The target is a glyoxalase/fosfomycin resistance/dioxygenase domain-containing protein from Bacillota.

Target sequence: MQNKVRIMLYVSDVMQHAMFWQENFQADIVEEIDLQEGYKNIVLGLAPTIELSLFDKAFITKYSPEVADNVPSLMLYRTDFFELHERMAQAMEIVEVNGTQTFAFPDPDGHYFVVAKG

Starting minibinder sequence: GFENITFAAWAARIRAQIADDPEVAELIIDAVESLLDAFGLEVAELAAFVIQVVYDDEDGDRRYIDVFIDSDGRLHGPKVSEDNKPQKDN

Structure prediction before any mutation:
């Protein structure tokens, strides 16, 4: 197996967020694990060795409360930048930062990330 | 300060912090480099990231390293495990 790195993302609803990432970014589910108390961990593919690992924030608050409020900064480079901007209803206006076109967008919890033109 | 640290300087700090387990240190350093390249990030922008490194050990058994990177760029953990579930400290 090729080594991989997973970015942990703690969210209010893992299935809602998995659908959001699948629909907008074609981030396919690569692993699904049943946890205690009916919680699930869902892992999505973002790039060949980069994965997004979704946990319910309520679950993390019980088991790792010291990290439960962490939110990563992500800038996603996309070759379908303009098509993505058009289809994503919540996408912010395109702005140029240091010669690179970008837009911000909120996830279903209202946390903002950035898409950059790849 | 951490906000201006280069990846090379950060990596040297991590090697010193985990000097007793250089194999784990290199796995973490490689994973962070992949994140920086994939997302166009500086290492200082990984503050508050919780990451998990997934690799096969020398016997081919899958292993996981859970790492929290704090606002000063210091690692908490690393915690090596055989499953990908969060574990409480005992």

All structures and changes in binding described here are computed predictions, with no measurement behind them.

## Variant 1: Leu27Phe and Ala38Gly

Both substitutions lie in the binder's second helix, where Leu27 grazes target Asn3 and Ala38 rests against target Ile50. Predicted affinity decreases, and the starting design remains the baseline. Phe27 meets Asn3 more fully, but Gly38 hardly reaches Ile50. Glycine may cost both nonpolar contact and helix stability, though its effect cannot be separated from that of Phe27.

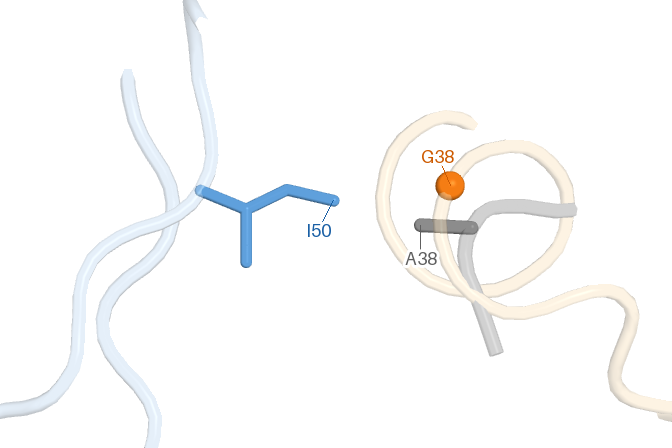
Ala38Gly beside target Ile50, with the old side chain in gray, the new residue in orange and the target in blue. The close-ups each come from a single predicted structure, whose polar contacts are dashed; only those that persist from model to model count as bonds in the text.

## Variant 2: Ala48Gly

Ala48, in the binder's first strand, forms a backbone hydrogen bond to target Asn70. With glycine, predicted affinity increases, and this variant becomes the baseline. Gly48 only brushes Asn70 in this model, so the contacts do not explain the gain. Greater backbone freedom may help the strand settle.

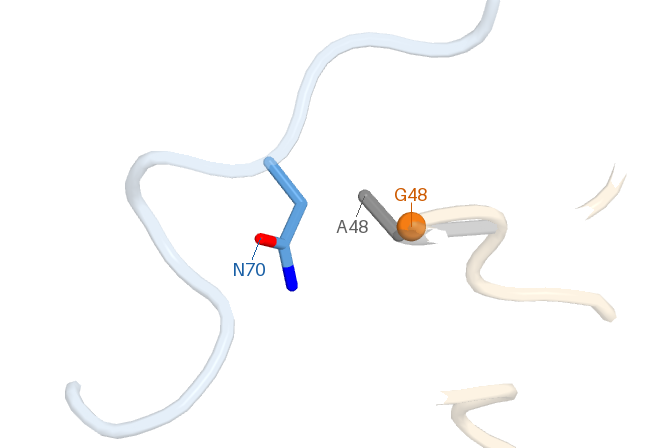
Ala48Gly beside target Asn70.

## Variant 3: Leu35Phe and Asp66Gly

Binder Leu35, in the second helix, lies against target Val5, Ile7 and Ile50, while Asp66, in the second strand, skims target Met8. Predicted affinity decreases sharply, and the pair is discarded. Phe35 keeps the same partners and Gly66 has none, but binder Ala31, Ala38 and Phe39 lose contact with target Val5, Ile50 and Ile7, respectively. The ring may wedge the helix away, and glycine may also weaken the strand.

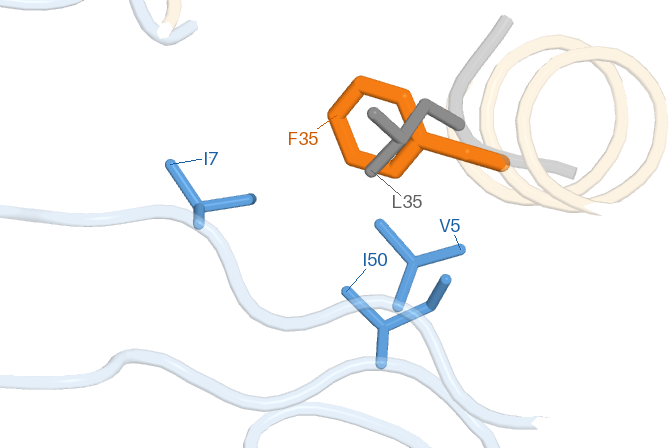
Leu35Phe among target Val5, Ile7 and Ile50.

## Variant 4: Ile51Phe and Asp56Trp

In the first strand, Ile51 contacts target Val5, and Asp56 touches target Met1 and hydrogen-bonds to its backbone. Predicted affinity is essentially unchanged, so the baseline stands. Phe51 retains Val5, while Trp56 lies against target Met1 and Gln2 without the bond. Elsewhere, gains and losses may cancel, the losses including the side-chain hydrogen bond between binder Gln52 and target Arg6.

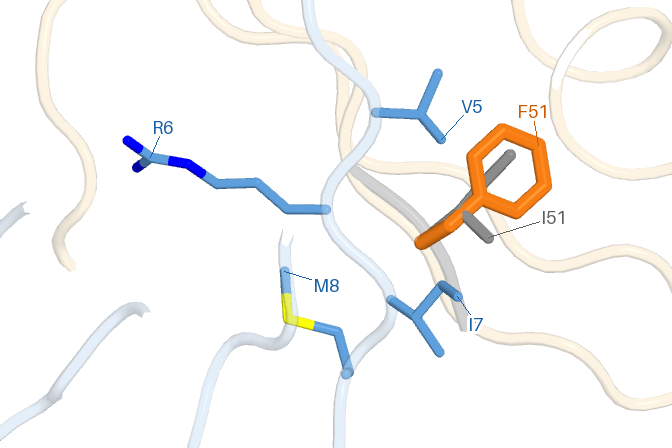
Ile51Phe with target Val5, Arg6, Ile7 and Met8.

## Variant 5: Ser34Ala

Ser34, in the second helix, makes glancing contact with target Ile50. The substitution leaves predicted affinity about level and is not kept. Ala34 is just as marginal, which suggests that the hydroxyl contributes little.

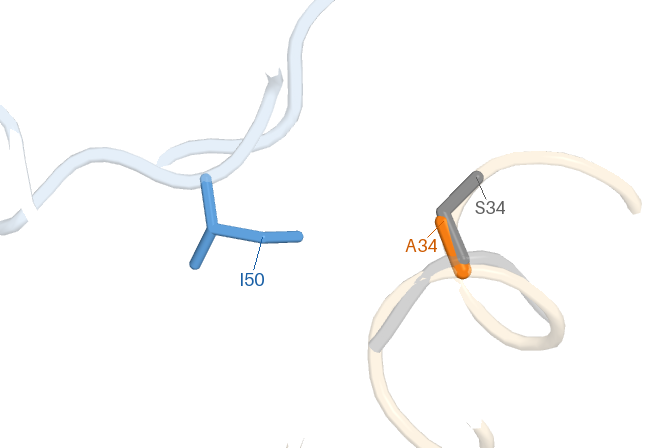
Ser34Ala near target Ile50.

## Variant 6: Ile51Met and Gln52His

Ile51 touches target Val5. Its strand neighbor Gln52 pairs backbones with target Arg6, also hydrogen-bonds to it through a side chain, and lies against Arg6 and Met8. A large decrease in predicted affinity follows, and the baseline stays. Met51 still meets Val5, while His52 keeps the backbone pairing and Met8 but loses the other Arg6 interactions. Histidine may fit poorly beside the arginine, although neither substitution is isolated. The missing hydrogen bond alone is an unlikely cause, since variant 4 tolerates its loss.

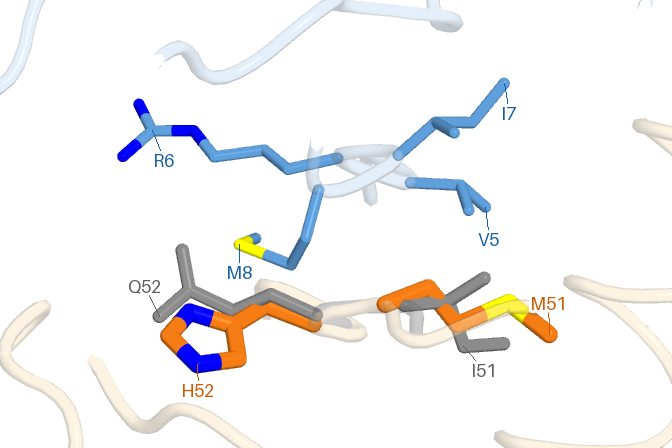
Gln52His and Ile51Met along target Val5, Arg6, Ile7 and Met8.

## Variant 7: Leu35Ile and Ala38Phe

On the second helix, binder Leu35 contacts target Val5, Ile7 and Ile50, sharing the last with Ala38. Predicted affinity increases, and both substitutions enter the baseline. Ile35 gives up Ile50, but Phe38 covers it along with target Leu46 and Ala47, and binder Phe39 also reaches Leu46. Broader burial of this hydrophobic patch probably underlies the gain, which belongs to the pair.

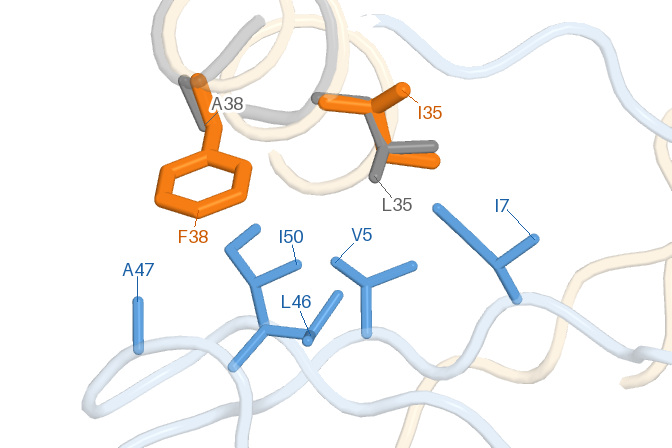
Leu35Ile and Ala38Phe with target Val5, Ile7, Leu46, Ala47 and Ile50.

## Variant 8: Lys85Ile

Lys85, in the binder's C-terminal loop, lies along target Ile33 and Leu35 and hydrogen-bonds to the backbone of Asp34. Predicted affinity holds steady, and lysine stays. Ile85 retains only the Leu35 contact. Either the lost interactions are worth little, or a new hydrogen bond between binder Asn84 and target Arg6 helps offset them.

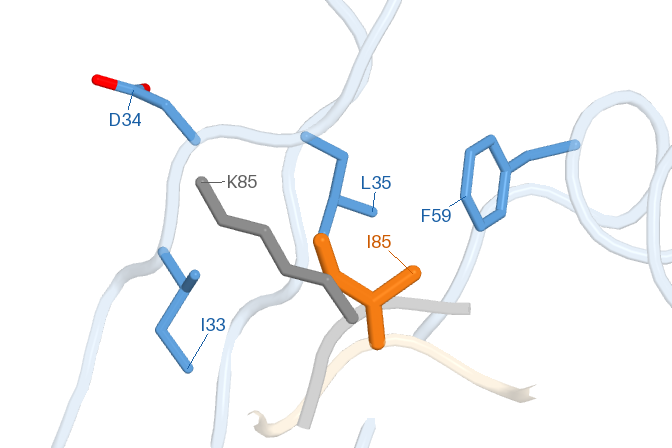
Lys85Ile with target Ile33, Asp34, Leu35 and Phe59.

## Variant 9: Phe49Trp and Phe68Tyr

Phe49, in the first strand, sits against target Ile7, Pro72 and Leu74, and Phe68, in the second, meets target Val67 and Asn70. There is no appreciable change in predicted affinity, and neither substitution is adopted. Trp49 has the same partners, while Tyr68 keeps only Val67. The larger rings seem to fit without engaging anything new.

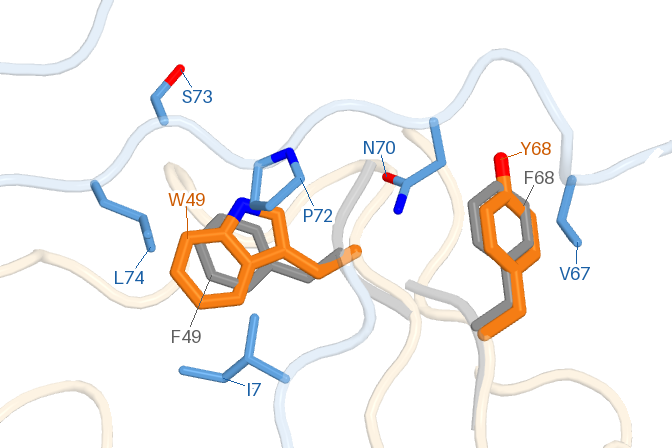
Phe49Trp and Phe68Tyr with target Ile7, Val67, Asn70, Pro72, Ser73 and Leu74.

## Variant 10: Lys85Ser

Serine replaces the loop lysine that spans target Ile33, Asp34 and Leu35. Predicted affinity stays about the same, as does the baseline. Ser85 makes no lasting contact with the target, supporting the inference that the lysine's interactions are dispensable.

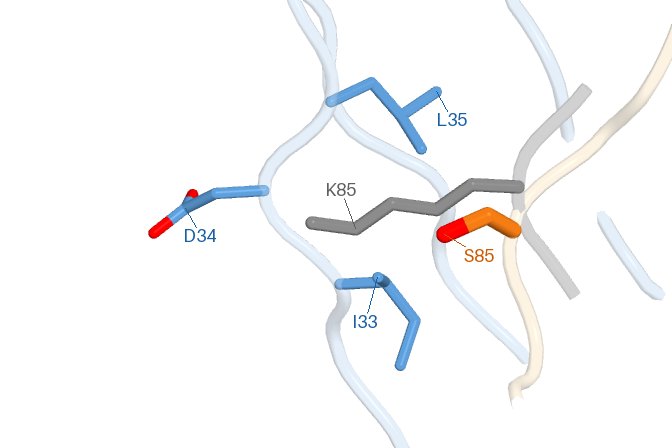
Lys85Ser with target Ile33, Asp34 and Leu35.

## Variant 11: Phe49Leu and Lys88Glu

Phe49 contacts target Ile7, Pro72 and Leu74, while Lys88, in the C-terminal loop, leans on target Tyr63. The pair has little effect on predicted affinity and is set aside. Leu49 retains only Pro72, and Glu88 merely grazes target Gln36. The contacts do not explain why these losses cost so little.

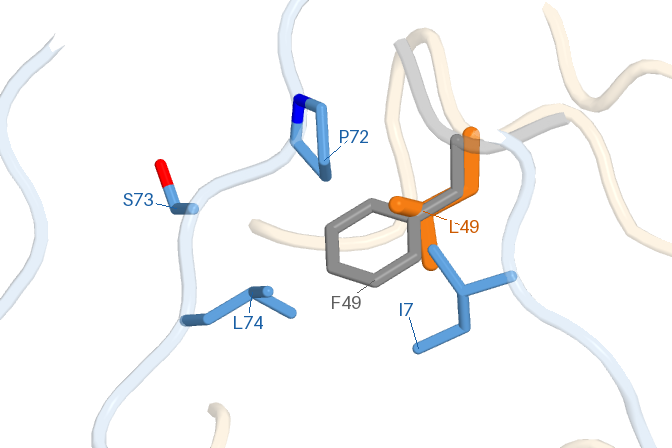
Phe49Leu with target Ile7, Pro72, Ser73 and Leu74.

## Variant 12: Lys88Ser

Here Lys88, the loop residue against target Tyr63, changes alone. Predicted affinity is effectively unaltered, and the baseline is retained. Ser88 has no persistent partner, so the lysine's contact with the aromatic ring appears to add little.

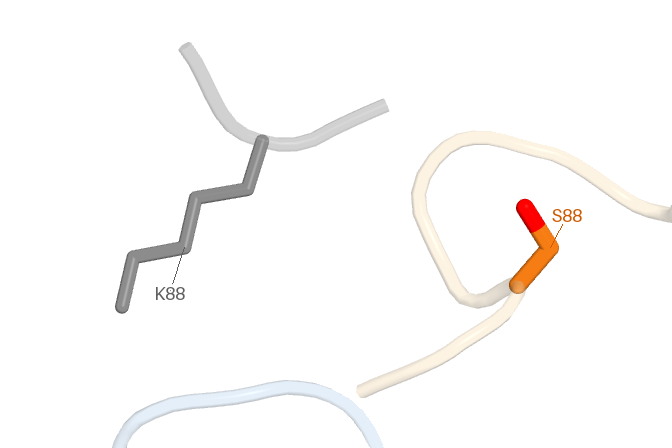
Lys88Ser, with the old binder laid onto the new pose and no target residue near enough to draw.

## Variant 13: Glu3Gln and Asn84Asp

Both positions are in binder loops. Glu3 has no regular partner on the target, whereas Asn84 touches target Ile33 and hydrogen-bonds to target Asn41. Predicted affinity scarcely moves, and neither substitution is carried forward. Gln3 remains unengaged, and Asp84 loses the asparagine's contacts while placing its negative charge near target Glu31. A flexible loop may absorb the repulsion, or contacts gained along the first strand may compensate.

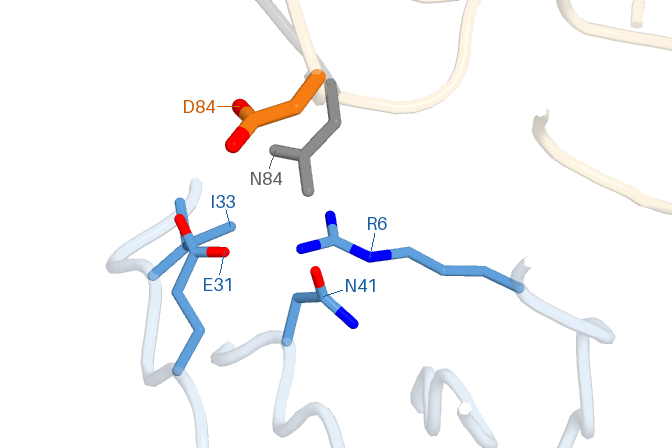
Asn84Asp with target Arg6, Glu31, Ile33 and Asn41.

## Variant 14: Ala31Arg

Binder Ala31 sets its methyl group against target Val5 from the second helix. Predicted affinity decreases steeply, so alanine stays. Arg31 finds no stable contact, and binder Asp56 loses its contact with target Met1, as does Asn84 its bond to target Asn41. A long, charged side chain probably cannot fit where the helix closely approaches a nonpolar surface.

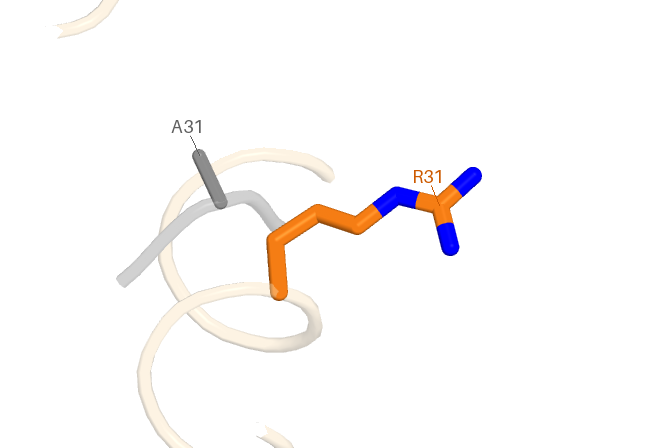
Ala31Arg, with the old binder superimposed on the new pose and no target residue within drawing range.

## Variant 15: Val54Tyr and Asn84Thr

Val54, in the first strand, pairs backbones with target Lys4 and touches Arg6, while loop residue Asn84 engages target Ile33 and Asn41. The result is a decrease in predicted affinity, and the baseline holds. Tyr54 keeps the pairing and adds hydrogen bonds to target Arg6 and Glu51, and Thr84 keeps only Ile33. However, binder Gly48 loses a backbone bond to target Asn70 that is present in the baseline, Ile51 leaves target Val5, and Gln52 loses its side-chain bond to Arg6. Tyrosine may gain its contacts by unsettling the strand, though Thr84 could also contribute.

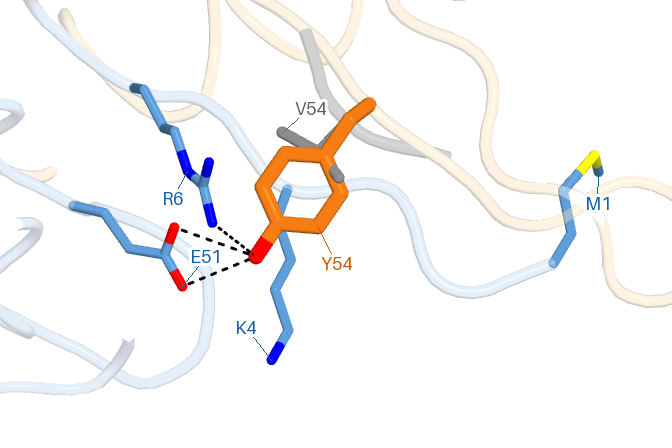
Val54Tyr with target Met1, Lys4, Arg6 and Glu51.

## Variant 16: Lys88Trp and Asp89Phe

Near the binder's C-terminus, Lys88 rests on target Tyr63, which Asp89 only brushes. Predicted affinity increases, making this the new baseline. Trp88 lies against target Tyr63 and Ser64, Phe89 hydrogen-bonds through its backbone to Ser64, and binder Pro86 gains target Leu35. The broad indole may cover this surface better than lysine and help seat the loop, but the separate contributions are unknown.

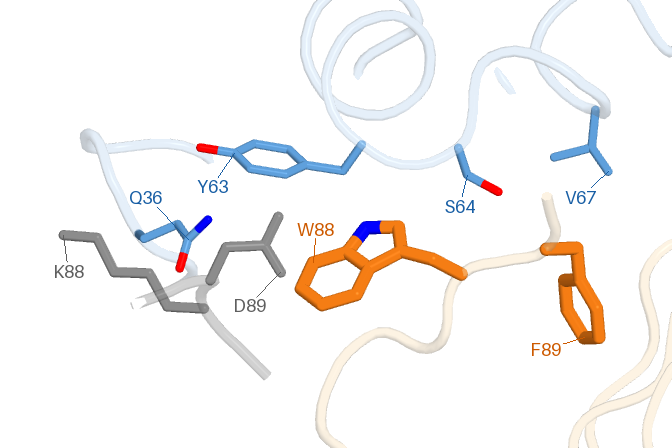
Lys88Trp and Asp89Phe with target Gln36, Tyr63, Ser64 and Val67, the old binder laid onto the new pose.

## Variant 17: Arg62Met

Arg62, in the second strand, contacts target Met1. Predicted affinity is much the same with methionine, and arginine is kept. Met62 also meets Met1, suggesting that this contact relies on the nonpolar length of the side chain rather than its charge.

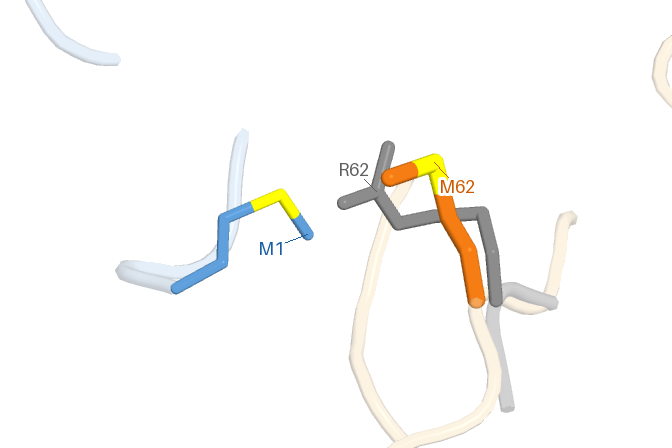
Arg62Met beside target Met1.

## Variant 18: Ala31Gln and Phe39Ser

In the second helix, Ala31 touches target Val5, and Phe39 nestles among target Ile7, Leu46, Ile50, Leu74 and Leu76. Predicted affinity decreases greatly, and the variant is dropped. Gln31 still reaches Val5, but Ser39 is disengaged from the target. Vacating the hydrophobic pocket is a likely cause, although variant 14 suggests that enlarging residue 31 could also be costly.

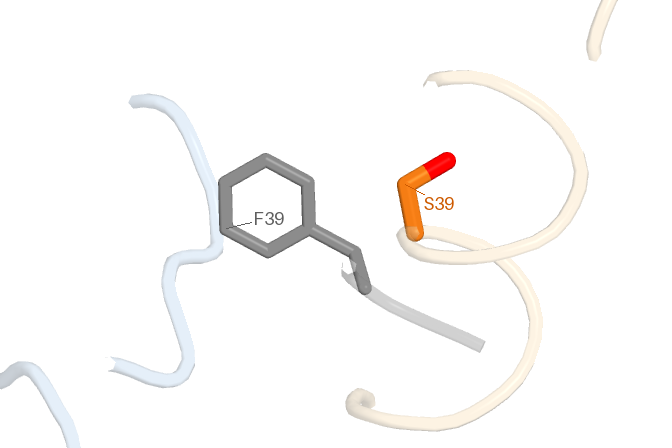
Phe39Ser, with the old binder overlaid on the new pose and no target residue close enough to show.

## Variant 19: Leu41Gln and Tyr55Ser

Leu41, in a binder loop, lightly touches target Ser73, and Tyr55, in the first strand, skims target Asn3. No clear change in predicted affinity results, and the baseline stands. Gln41 hydrogen-bonds to the Ser73 backbone, and Ser55 to Asn3. These bonds may do little more than replace bonds to water.

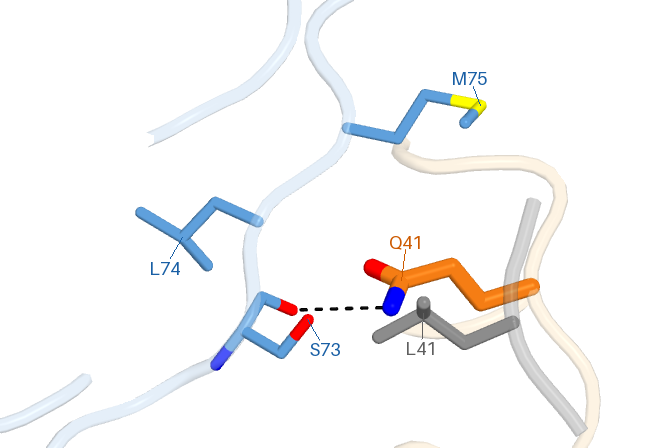
Leu41Gln with target Ser73, Leu74 and Met75.

## The design and its interface

The best design overall is variant 16, which carries Leu35Ile, Ala38Phe, Ala48Gly, Lys88Trp and Asp89Phe. Its predicted affinity is far higher than that of the starting design, and its interface is modelled with confidence.

Final sequence: GFENITFAAWAARIRAQIADDPEVAELIIDAVESILDFFGLEVAELAGFVIQVVYDDEDGDRRYIDVFIDSDGRLHGPKVSEDNKPQWFN

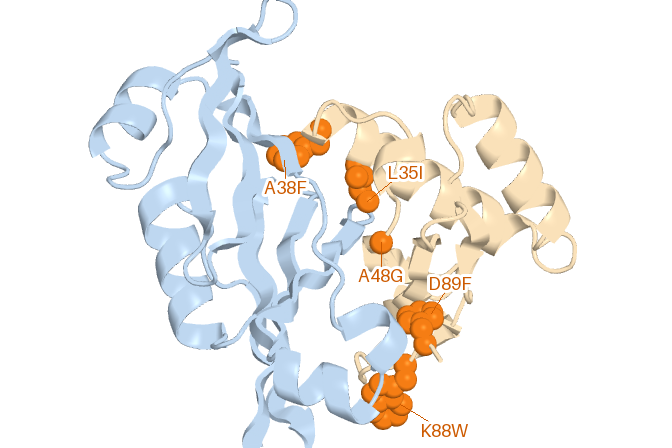
The final complex, with the target pale blue, the binder pale orange and side chains that differ from the start as orange spheres.

The predictions favor a helix whose nonpolar side chains match the space available: small Ala31 against target Val5, aliphatic Ile35 over target Val5 and Ile7, and aromatic Phe38 and Phe39 on the hydrophobic surface around target Leu46 and Ile50. Alongside it, binder Val50, Gln52 and Val54 pair backbones with target Met8, Arg6 and Lys4, and glycine is preferred to alanine at binder position 48. In the terminal loop, Pro86 meets target Leu35, Phe55 and Phe59, and the aromatic pair Trp88 and Phe89 is favored near target Tyr63 and Ser64.

Binder positions 34, 49, 62 and 85 tolerate the substitutions tried, and extra peripheral hydrogen bonds bring no predicted gain. The predictions argue most directly against arginine at binder position 31. On the less certain evidence of paired substitutions, they also disfavor bulky rings at 35 or 54, glycine at 38, histidine at 52 and a small polar side chain at 39.